Student: I have two sequences to work from.
Target sequence: MAYVDGRIIFSNLKGFPVLEDGSKINTQCFIDGAKEVVSLIESFGTLFMPVVYDMNGNIEKIHKIFVERALQTSYLEDLLLYELKYTVQSPLMDSLLWLKRALELLEVFFRKVANDTTLEESLKDHLREAYTETLKPYHGIIVQTAFSVVYRFISNRSVLIGNHKENVKHLILYLNPLRSHLNQINAFYSQYNLDHQSKVHSI
Starting design: RRRRDRRDRDRDRDRDRRRLSDSSHEDRLLLSMIKAFFAFKLDSDDDDVRDLFKEFMEKILRYAEENGNEEILDIVKRMKRR

The two are predicted to dock like this:
Amino acid sequence: MAYVDGRIIFSNLKGFPVLEDGSKINTQCFIDGAKEVVSLIESFGTLFMPVVYDMNGNIEKIHKIFVERALQTSYLEDLLLYELKYTVQSPLMDSLLWLKRALELLEVFFRKVANDTTLEESLKDHLREAYTETLKPYHGIIVQTAFSVVYRFISNRSVLIGNHKENVKHLILYLNPLRSHLNQINAFYSQYNLDHQSKVHSI
Amino acid sequence: RRRRDRRDRDRDRDRDRRRLSDSSHEDRLLLSMIKAFFAFKLDSDDDDVRDLFKEFMEKILRYAEENGNEEILDIVKRMKRR
């Protein structure tokens, strides 16, 4: 049961697999882990459904391409390289770009919540800071204005995760493999010059 | 023939979605956010939220006009009549 009285119980989540140094990311496991994170955001409330829809749309595009290539490779890095070499303007790069950016927001937000020893009920500052550190440079002013409204409606700590120290420990354990996956994807994007520009410059 | 025509249309839609996806992440997100805000506004009496919502709607109207996004323009016009 992923939830008890509406709270997220992180020990009951599957999470991302542990990513060993030098190993490649299993594509199906990454998709499954990303879908699980999206399910957590659904618990944030109606104003957060745009994030859910955006992430699910990107996951669907990645999954479609993966299914088409599954006999060629099981690994995300190999799928990316194949699409770079053989597909003009593949949607894979952009879909994973925005998915990883959204996952960055959530990892940073939950990490701030986990590390907050004050147990402050309001999570608004954590979400605002996480947005500033992750997505804000890539969004234009109109989306930024929308998020300034949205983060004000994040549930209180007791509602979202409760106050039990065990659940906080399991949250950290849940986040660690996600962080490893994000770091490895970001390194790939940096190596191949795929991590493009802030929309702030365009708008 | 009929089968080939259907596949050609499916490929064309896929290419269009790919191009739109590259250039329209923000547009799709904004459309989704407008719909969420519109639904949420119906349940809110907070003056601060209302003022921020009004500011957001003014900004998105200008953005949609500058970018020719008729779907966003239609939604904003409907919401302003309230």
What is the target, and where does the binder sit on it?

Tutor: The target is pleckstrin-like domain-containing family A member 8 from Nematocera, a group of flies that includes mosquitoes; the sequence may be just one domain of it. The binder is an 82-residue minibinder. Its site on the target is mostly helical and greasy: Leu47, Pro50, Ile142, Val143, Ala146, Val149, Val150 and Phe153, with polar spots at Asp54, Lys61 and the Gly140 backbone. Binder helix 2 covers much of this surface, and helix 3 lies against Ile142, Thr145, Ala146 and Phe153. Everything here, poses and gains or losses in binding alike, comes from a computer model judging predicted complexes, not from an experiment.

Student: The first variant changes three helix 2 residues of the binder: Arg28 to Trp, Leu29 to Val and Phe37 to Tyr. How does it do?

Tutor: It is predicted to bind much more weakly, so the template stays as it was. In the template, Arg28 sits near target Lys61, a like-charge pairing, Leu29 touches Pro50, and Phe37 covers Leu47, Ala146, Val149 and Val150. The model finds no reliable placement for the variant, so its new contacts can't be read. Tyr37 would bring a polar hydroxyl to a greasy patch, which may hurt, but the three substitutions can't be separated.

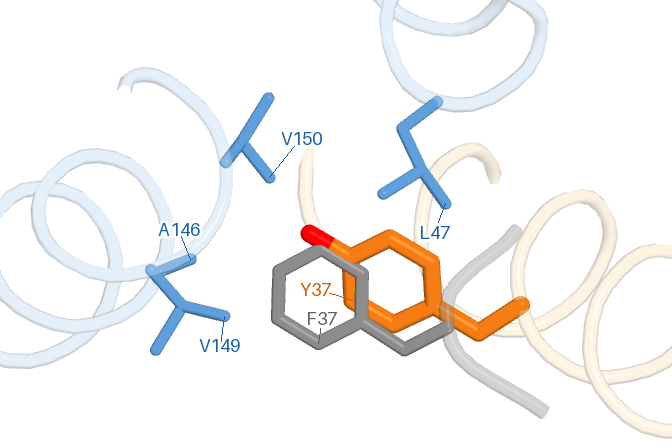
Binder Phe37 to Tyr, old side chain gray and new one orange, with target residues Leu47, Ala146, Val149 and Val150 in blue. Each close-up shows one of several predicted models, with close polar atoms joined by dashes; a bond that most other predictions lack is treated as absent in the text.

Student: What about Asp14 to Glu, in binder helix 1?

Tutor: No real change in binding is predicted, and the template keeps Asp14. Neither side chain has a lasting contact with the target. Both are acidic and differ only slightly in length, so a flat result is unsurprising away from the interface.

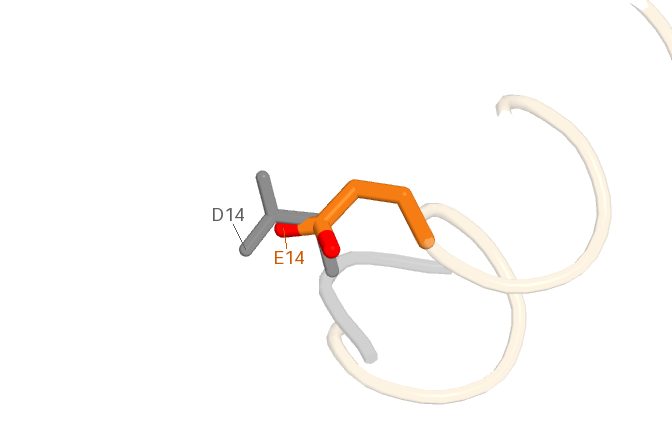
Binder Asp14 to Glu, with the old binder laid onto the new pose and no target residue close enough to be drawn.

Student: Next, another triple: Arg18 to Phe in helix 1, with Ala36 to Ile and Phe37 to Gly in helix 2.

Tutor: This variant is predicted to bind more weakly, and none of it is kept. Position 18 touches nothing lasting before or after. Ile36 still reaches target Pro50 and adds Thr46 and Met49, but loses Leu47. Gly37 gives up all of Phe37's contacts. The pose also shifts, and binder Leu52 gains target Phe153. Since glycine has no side chain to cover the greasy patch, that loss probably contributes, though the group isn't split up.

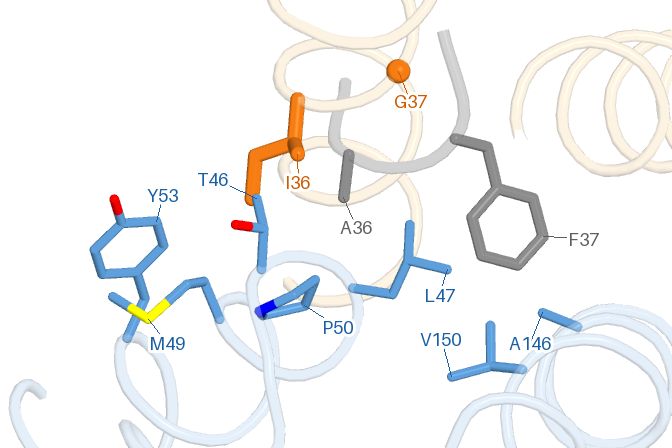
Binder Ala36 to Ile and Phe37 to Gly, with target residues Thr46, Leu47, Met49, Pro50, Tyr53, Ala146 and Val150.

Student: Now Ser23 to Leu, in the loop before helix 2, together with Phe56 to Val in helix 3?

Tutor: The pair is predicted to bind more tightly, so Leu23 and Val56 both enter the template. Position 23 has no lasting target contact in either version. Phe56 rests on target Ile142 and Ala146; the smaller Val56 keeps Ala146 and swaps Ile142 for Thr145. Binder Leu52 and Ile60 also lose contacts, with Arg152 and Ile142. The contacts don't explain the gain, and neither substitution can claim it alone.

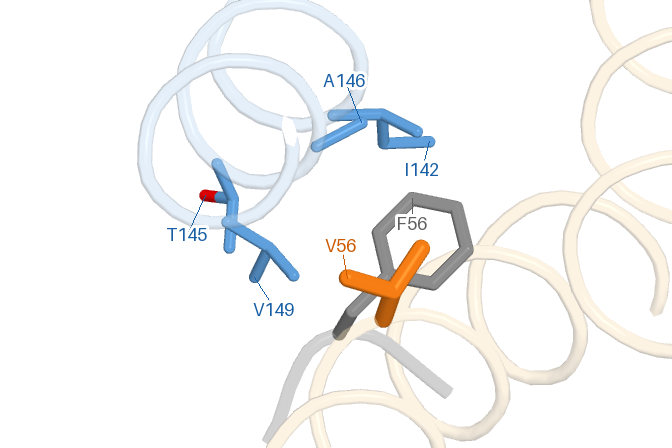
Binder Phe56 to Val, with target residues Ile142, Thr145, Ala146 and Val149.

Student: Staying in helix 3, what do Lys59 to Arg and Tyr63 to His do?

Tutor: Together they are predicted to bind more weakly, and the template keeps Lys59 and Tyr63. Lys59 lies on target Thr145, while Arg59 moves to Ile142. Tyr63 covers Ile142 and Ile203, but His63 holds neither. Binder Met33 picks up target Phe147, while Val56 lets go of Thr145. Losing an aromatic side chain from two greasy isoleucines may be part of the cost, though Arg59 could share the blame.

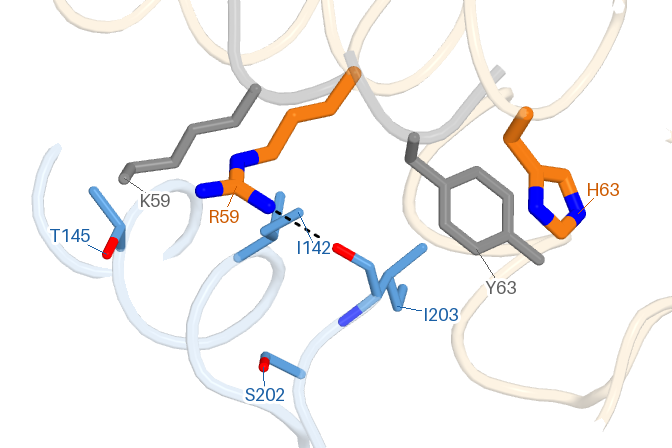
Binder Lys59 to Arg and Tyr63 to His, with target residues Ile142, Thr145, Ser202 and Ile203.

Student: Here is a single substitution: Phe40 to Tyr, in helix 2.

Tutor: Weaker binding is predicted, so Phe40 remains. Phe40 sits against target Leu47 and Phe153, and Tyr40 holds only Leu47. Around it, binder Val56 trades Thr145 for Val149, Ile60 gains Ile142, and Tyr63 loses Ile203. Tyrosine's added hydroxyl is probably a poor fit for so greasy a spot. With only one residue changed, the predicted loss belongs to this substitution.

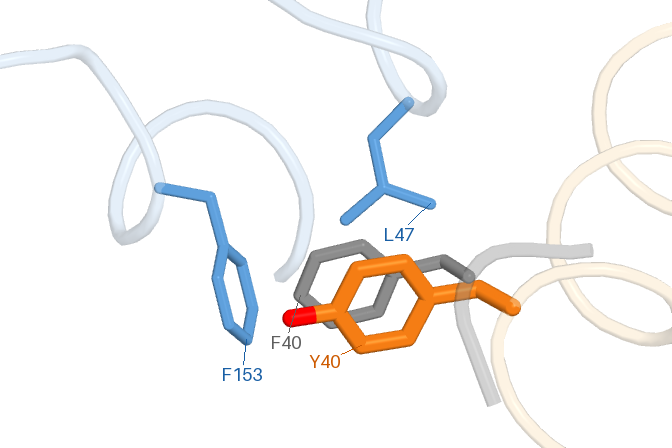
Binder Phe40 to Tyr, with target residues Leu47 and Phe153.

Student: And Phe40 to Arg, paired with Leu30 to Gln, also in helix 2?

Tutor: That variant is predicted to bind far more weakly, and the template is unchanged. Leu30 touches target Ile203, and Phe40 touches Leu47 and Phe153. The model can't place the variant reliably, so what replaces those contacts is unknown. A positive charge facing Leu47 and Phe153 is a likely problem, but Gln30 came along with it.

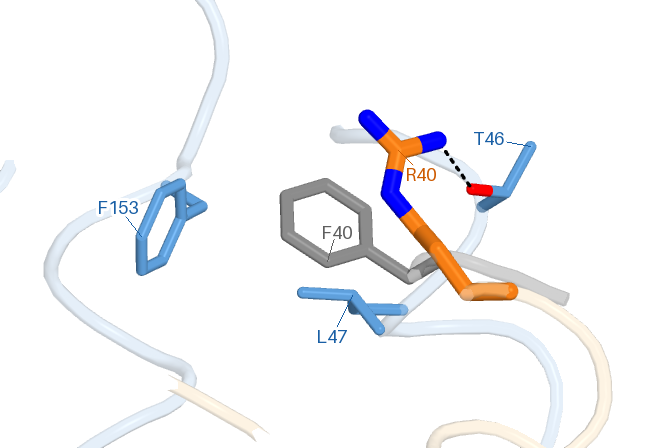
Binder Phe40 to Arg, with target residues Thr46, Leu47 and Phe153.

Student: What if Leu30 becomes Phe, with Ala39 to His, both on helix 2?

Tutor: Binding is predicted to be much weaker, so Leu30 and Ala39 stay. Phe30 leaves target Ile203 for Ile142, and His39 loses Ala39's slight touch on Thr46. Nearby, binder Leu29 gains Val143 and Ala36 gains Leu47, while Val56 exchanges Thr145 and Ala146 for Val149. The larger Phe30 may force some of this rearrangement, but the pair leaves its share unsettled.

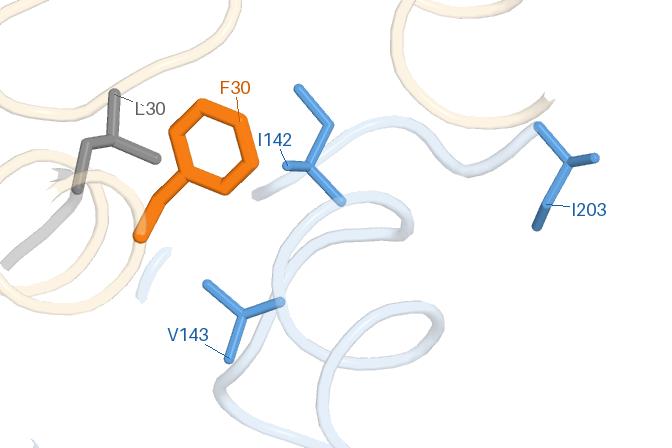
Binder Leu30 to Phe, with target residues Ile142, Val143 and Ile203.

Student: Then Leu30 to Ser, on its own?

Tutor: This one is predicted to bind more tightly, and Ser30 joins the template. The contact with target Ile203 goes, and Ser30 only grazes Ile142 and Val143. The pose shifts, though: binder Glu26 now lies against Gly140, its side chain hydrogen-bonds to the backbone of Val143, and Leu29 reaches Val143. In exchange, Val56 loses Ala146 and Tyr63 loses Ile203. Perhaps the smaller side chain lets helix 2 settle differently.

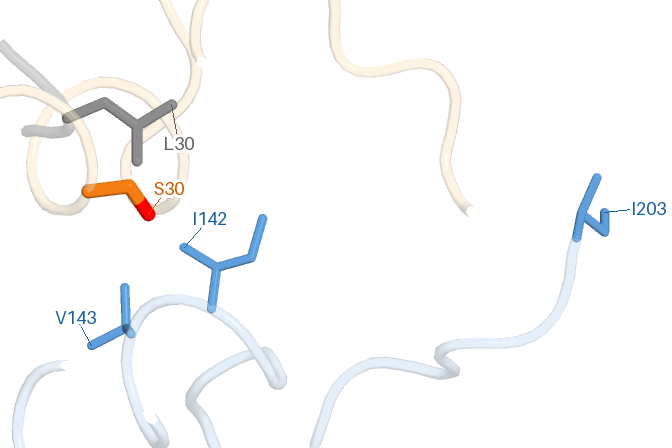
Binder Leu30 to Ser, with target residues Ile142, Val143 and Ile203.

Student: The next variant combines Glu26 to Asp and Phe37 to Leu in helix 2 with Asp48 to Glu in helix 3.

Tutor: It is predicted to bind more tightly, and all three substitutions are carried forward. Glu26's side chain hydrogen-bonds to the backbones of target Gly140 and Val143; the shorter Asp26 keeps only the Gly140 bond. Leu37 holds Ala146 and Val149 but gives up Leu47 and Val150. Position 48 touches nothing lasting either way. Binder His25 gains packing against Asp54. On balance the contacts don't account for the improvement, and no single substitution can be credited.

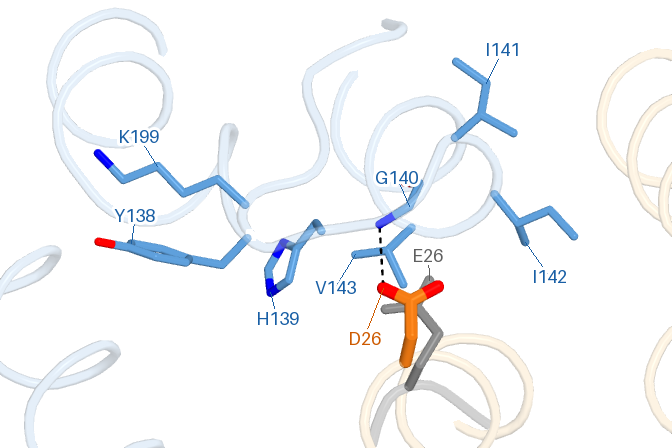
Binder Glu26 to Asp, with target residues Tyr138, His139, Gly140, Ile141, Ile142, Val143 and Lys199.

Student: How about Ser21 to Arg, at the helix 1 end of the binder?

Tutor: The prediction is essentially level, and the template keeps Ser21. Neither residue has a lasting contact with the target, so even a new positive charge seems to matter little here.

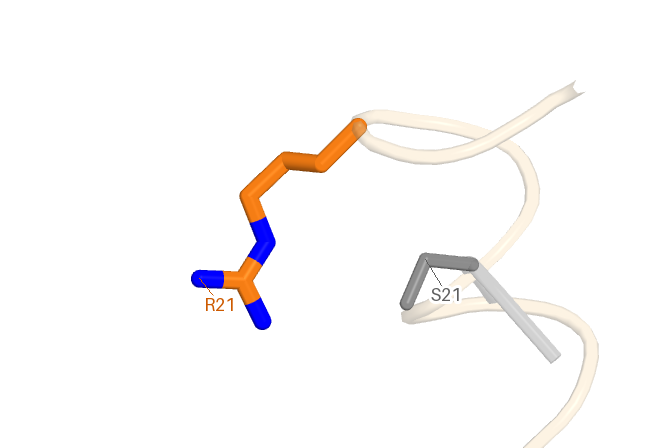
Binder Ser21 to Arg, with the old binder laid onto the new pose and no target residue close enough to be drawn.

Student: Now Ser32 to Ala in helix 2, with Phe53 to Leu and Val56 to Leu in helix 3?

Tutor: Much weaker binding is predicted, and all three are dropped. Ala32 still rests on target Pro50, as Ser32 did. Leu53 loses Phe153 and only grazes Val149, whereas Leu56 keeps Val149 and adds Thr145. Binder Ser30 gains Ile142 as Tyr63 loses it. Leu53's smaller side chain may cover the target less well, but the variant doesn't isolate it.

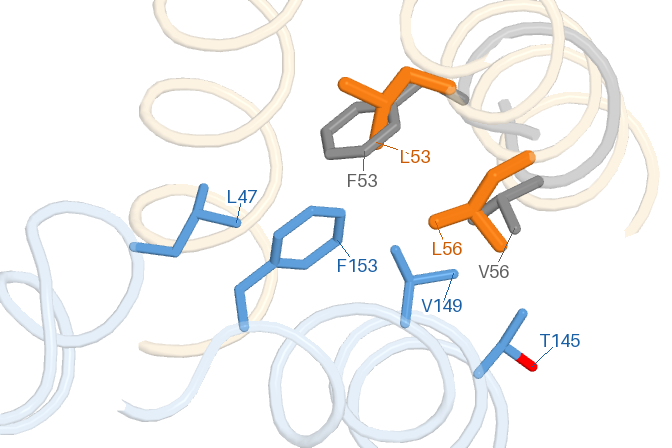
Binder Val56 to Leu and Phe53 to Leu, with target residues Leu47, Thr145, Val149 and Phe153.

Student: Position 53 comes up again: Phe53 to Gln, with Arg17 to Glu in helix 1 and Ile72 to Val in helix 4.

Tutor: This too is predicted to bind far more weakly, leaving the template alone. Position 17 has no lasting contact in either form, and Val72 keeps Ile72's hold on target Ile142. Gln53 loses Phe153 and barely reaches Val149. Elsewhere, binder Ser30 gains Ile142 and Tyr63 loses Thr145. A polar side chain beside Phe153 and Val149 is a plausible weakness, not a proven one.

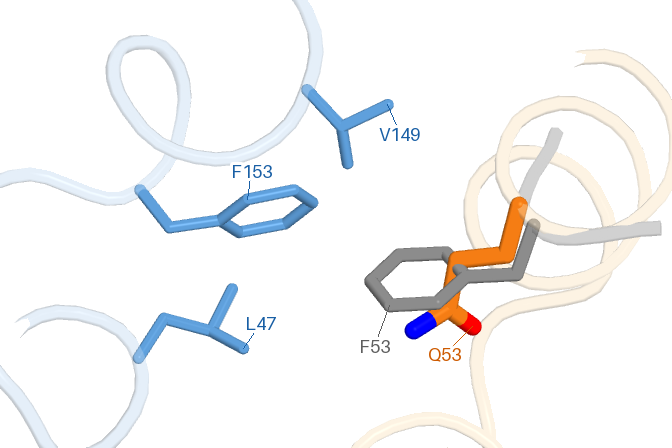
Binder Phe53 to Gln, with target residues Leu47, Val149 and Phe153.

Student: What does Leu52 to Ile do in helix 3?

Tutor: Hardly anything: predicted binding is about the same, and Leu52 stays. Leu52 touches target Val149 and Arg152, and Ile52 keeps only Val149. The two side chains are equally greasy and the same size, which may be why the swap is tolerated.

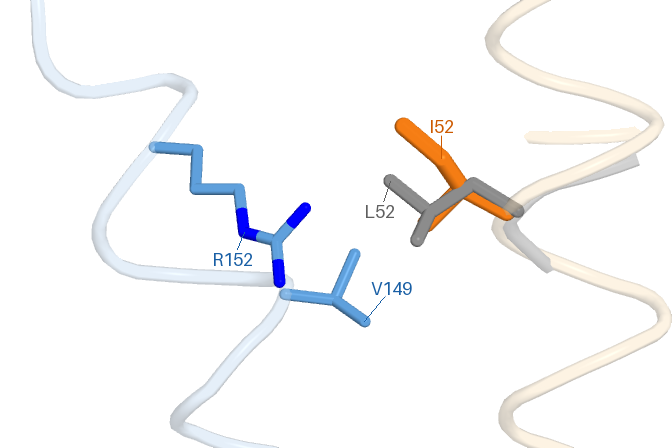
Binder Leu52 to Ile, with target residues Val149 and Arg152.

Student: Next, Met33 to Phe in helix 2 with Phe53 to Ile in helix 3?

Tutor: The pair is predicted to bind more tightly, so Phe33 and Ile53 become part of the template. Phe33 keeps Met33's contacts with target Pro50, Val143, Ala146 and Phe147, and adds Val150. Ile53 has no lasting contact, having lost Val149 and Phe153. Binder Ser30 gains Ile142, and Leu37 swaps Val149 for Leu47. The wider greasy cover from Phe33 may help, but the two substitutions arrive together.

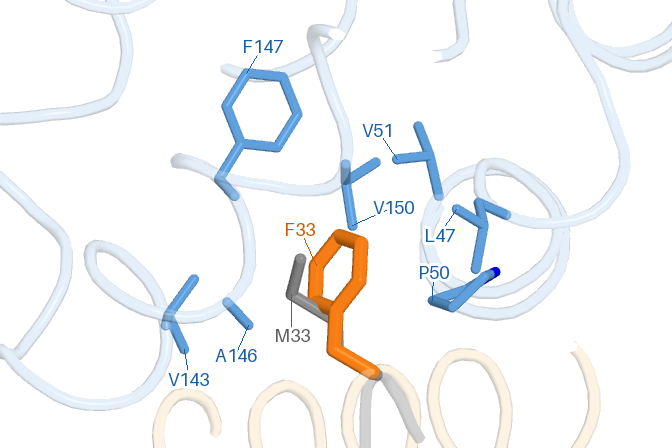
Binder Met33 to Phe, with target residues Leu47, Pro50, Val51, Val143, Ala146, Phe147 and Val150.

Student: And Ile60 to Gly, alone, in helix 3?

Tutor: It is predicted to bind far more weakly, and Ile60 is retained. Ile60 covers target Ile142, Thr145 and Ala146; Gly60 just brushes Ile142. Binder Phe33 also loses Phe147, Leu37 loses Leu47, and Leu52 loses Phe153, while Ile34, Leu37 and Val56 gain Ile142, Val149 and Ala146. Removing a greasy side chain at the center of these contacts is the likely cause.

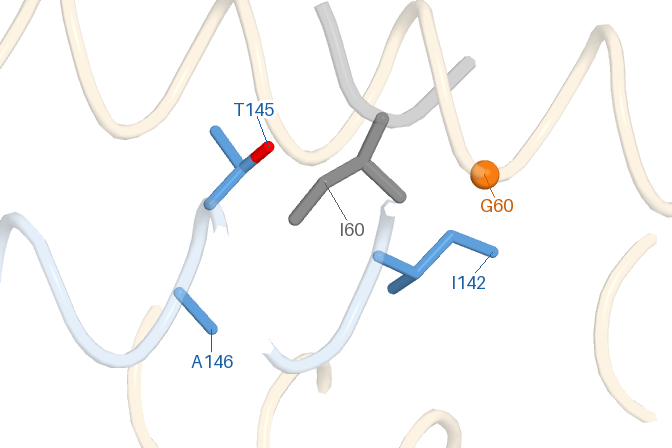
Binder Ile60 to Gly, with target residues Ile142, Thr145 and Ala146.

Student: So which design comes out best overall?

Tutor: The template with Phe33 and Ile53. It also carries Leu23, Asp26, Ser30, Leu37, Glu48 and Val56, and is predicted to bind far more tightly than the starting design.
Final design: RRRRDRRDRDRDRDRDRRRLSDLSHDDRLSLSFIKALFAFKLDSDDDEVRDLIKEVMEKILRYAEENGNEEILDIVKRMKRR

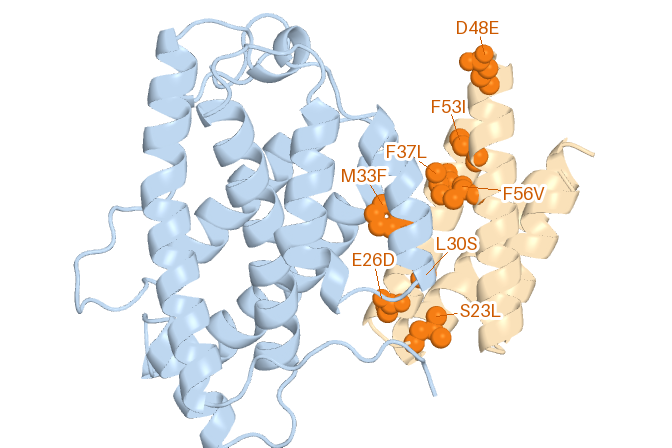
The whole final complex, with the target pale blue, the binder pale orange and the side chains that differ from the start shown as orange spheres.

Student: What does this target want from a binder?

Tutor: The predictions favor a greasy face on two helices, with a few polar contacts at its edge. On helix 2, position 40 wants Phe against target Leu47 and Phe153: Tyr alone weakens predicted binding, and Arg appears in a much weaker pair. Position 33 suits a large greasy residue; Phe does well there, though it was tested alongside Ile53. At 37, Leu belongs to a stronger group, while Tyr and Gly belong to weaker ones.

On helix 3, keep Ile60 over Ile142, Thr145 and Ala146; this is the clearest single lesson about lost cover. Tyr63 looks worth keeping, with less certainty. Val56 is in the best design, but its own effect is not isolated. Position 52 accepts Leu or Ile.

Small and polar can also win: Ser30 alone improves the prediction, whereas Phe and Gln there appear only in much weaker pairs. Position 26 suits an acid that can bond to the Gly140 backbone, and His25 pairs with Asp54. Position 53 is a caution against counting contacts, since Ile53 touches nothing lasting yet sits in the best design. Arg28 still faces Lys61, a like-charge pairing not yet resolved.

Avoid charge or added polarity at 40, and avoid stripping the side chain from 60. Changes at 14 and 21, away from the target, are predicted to matter little.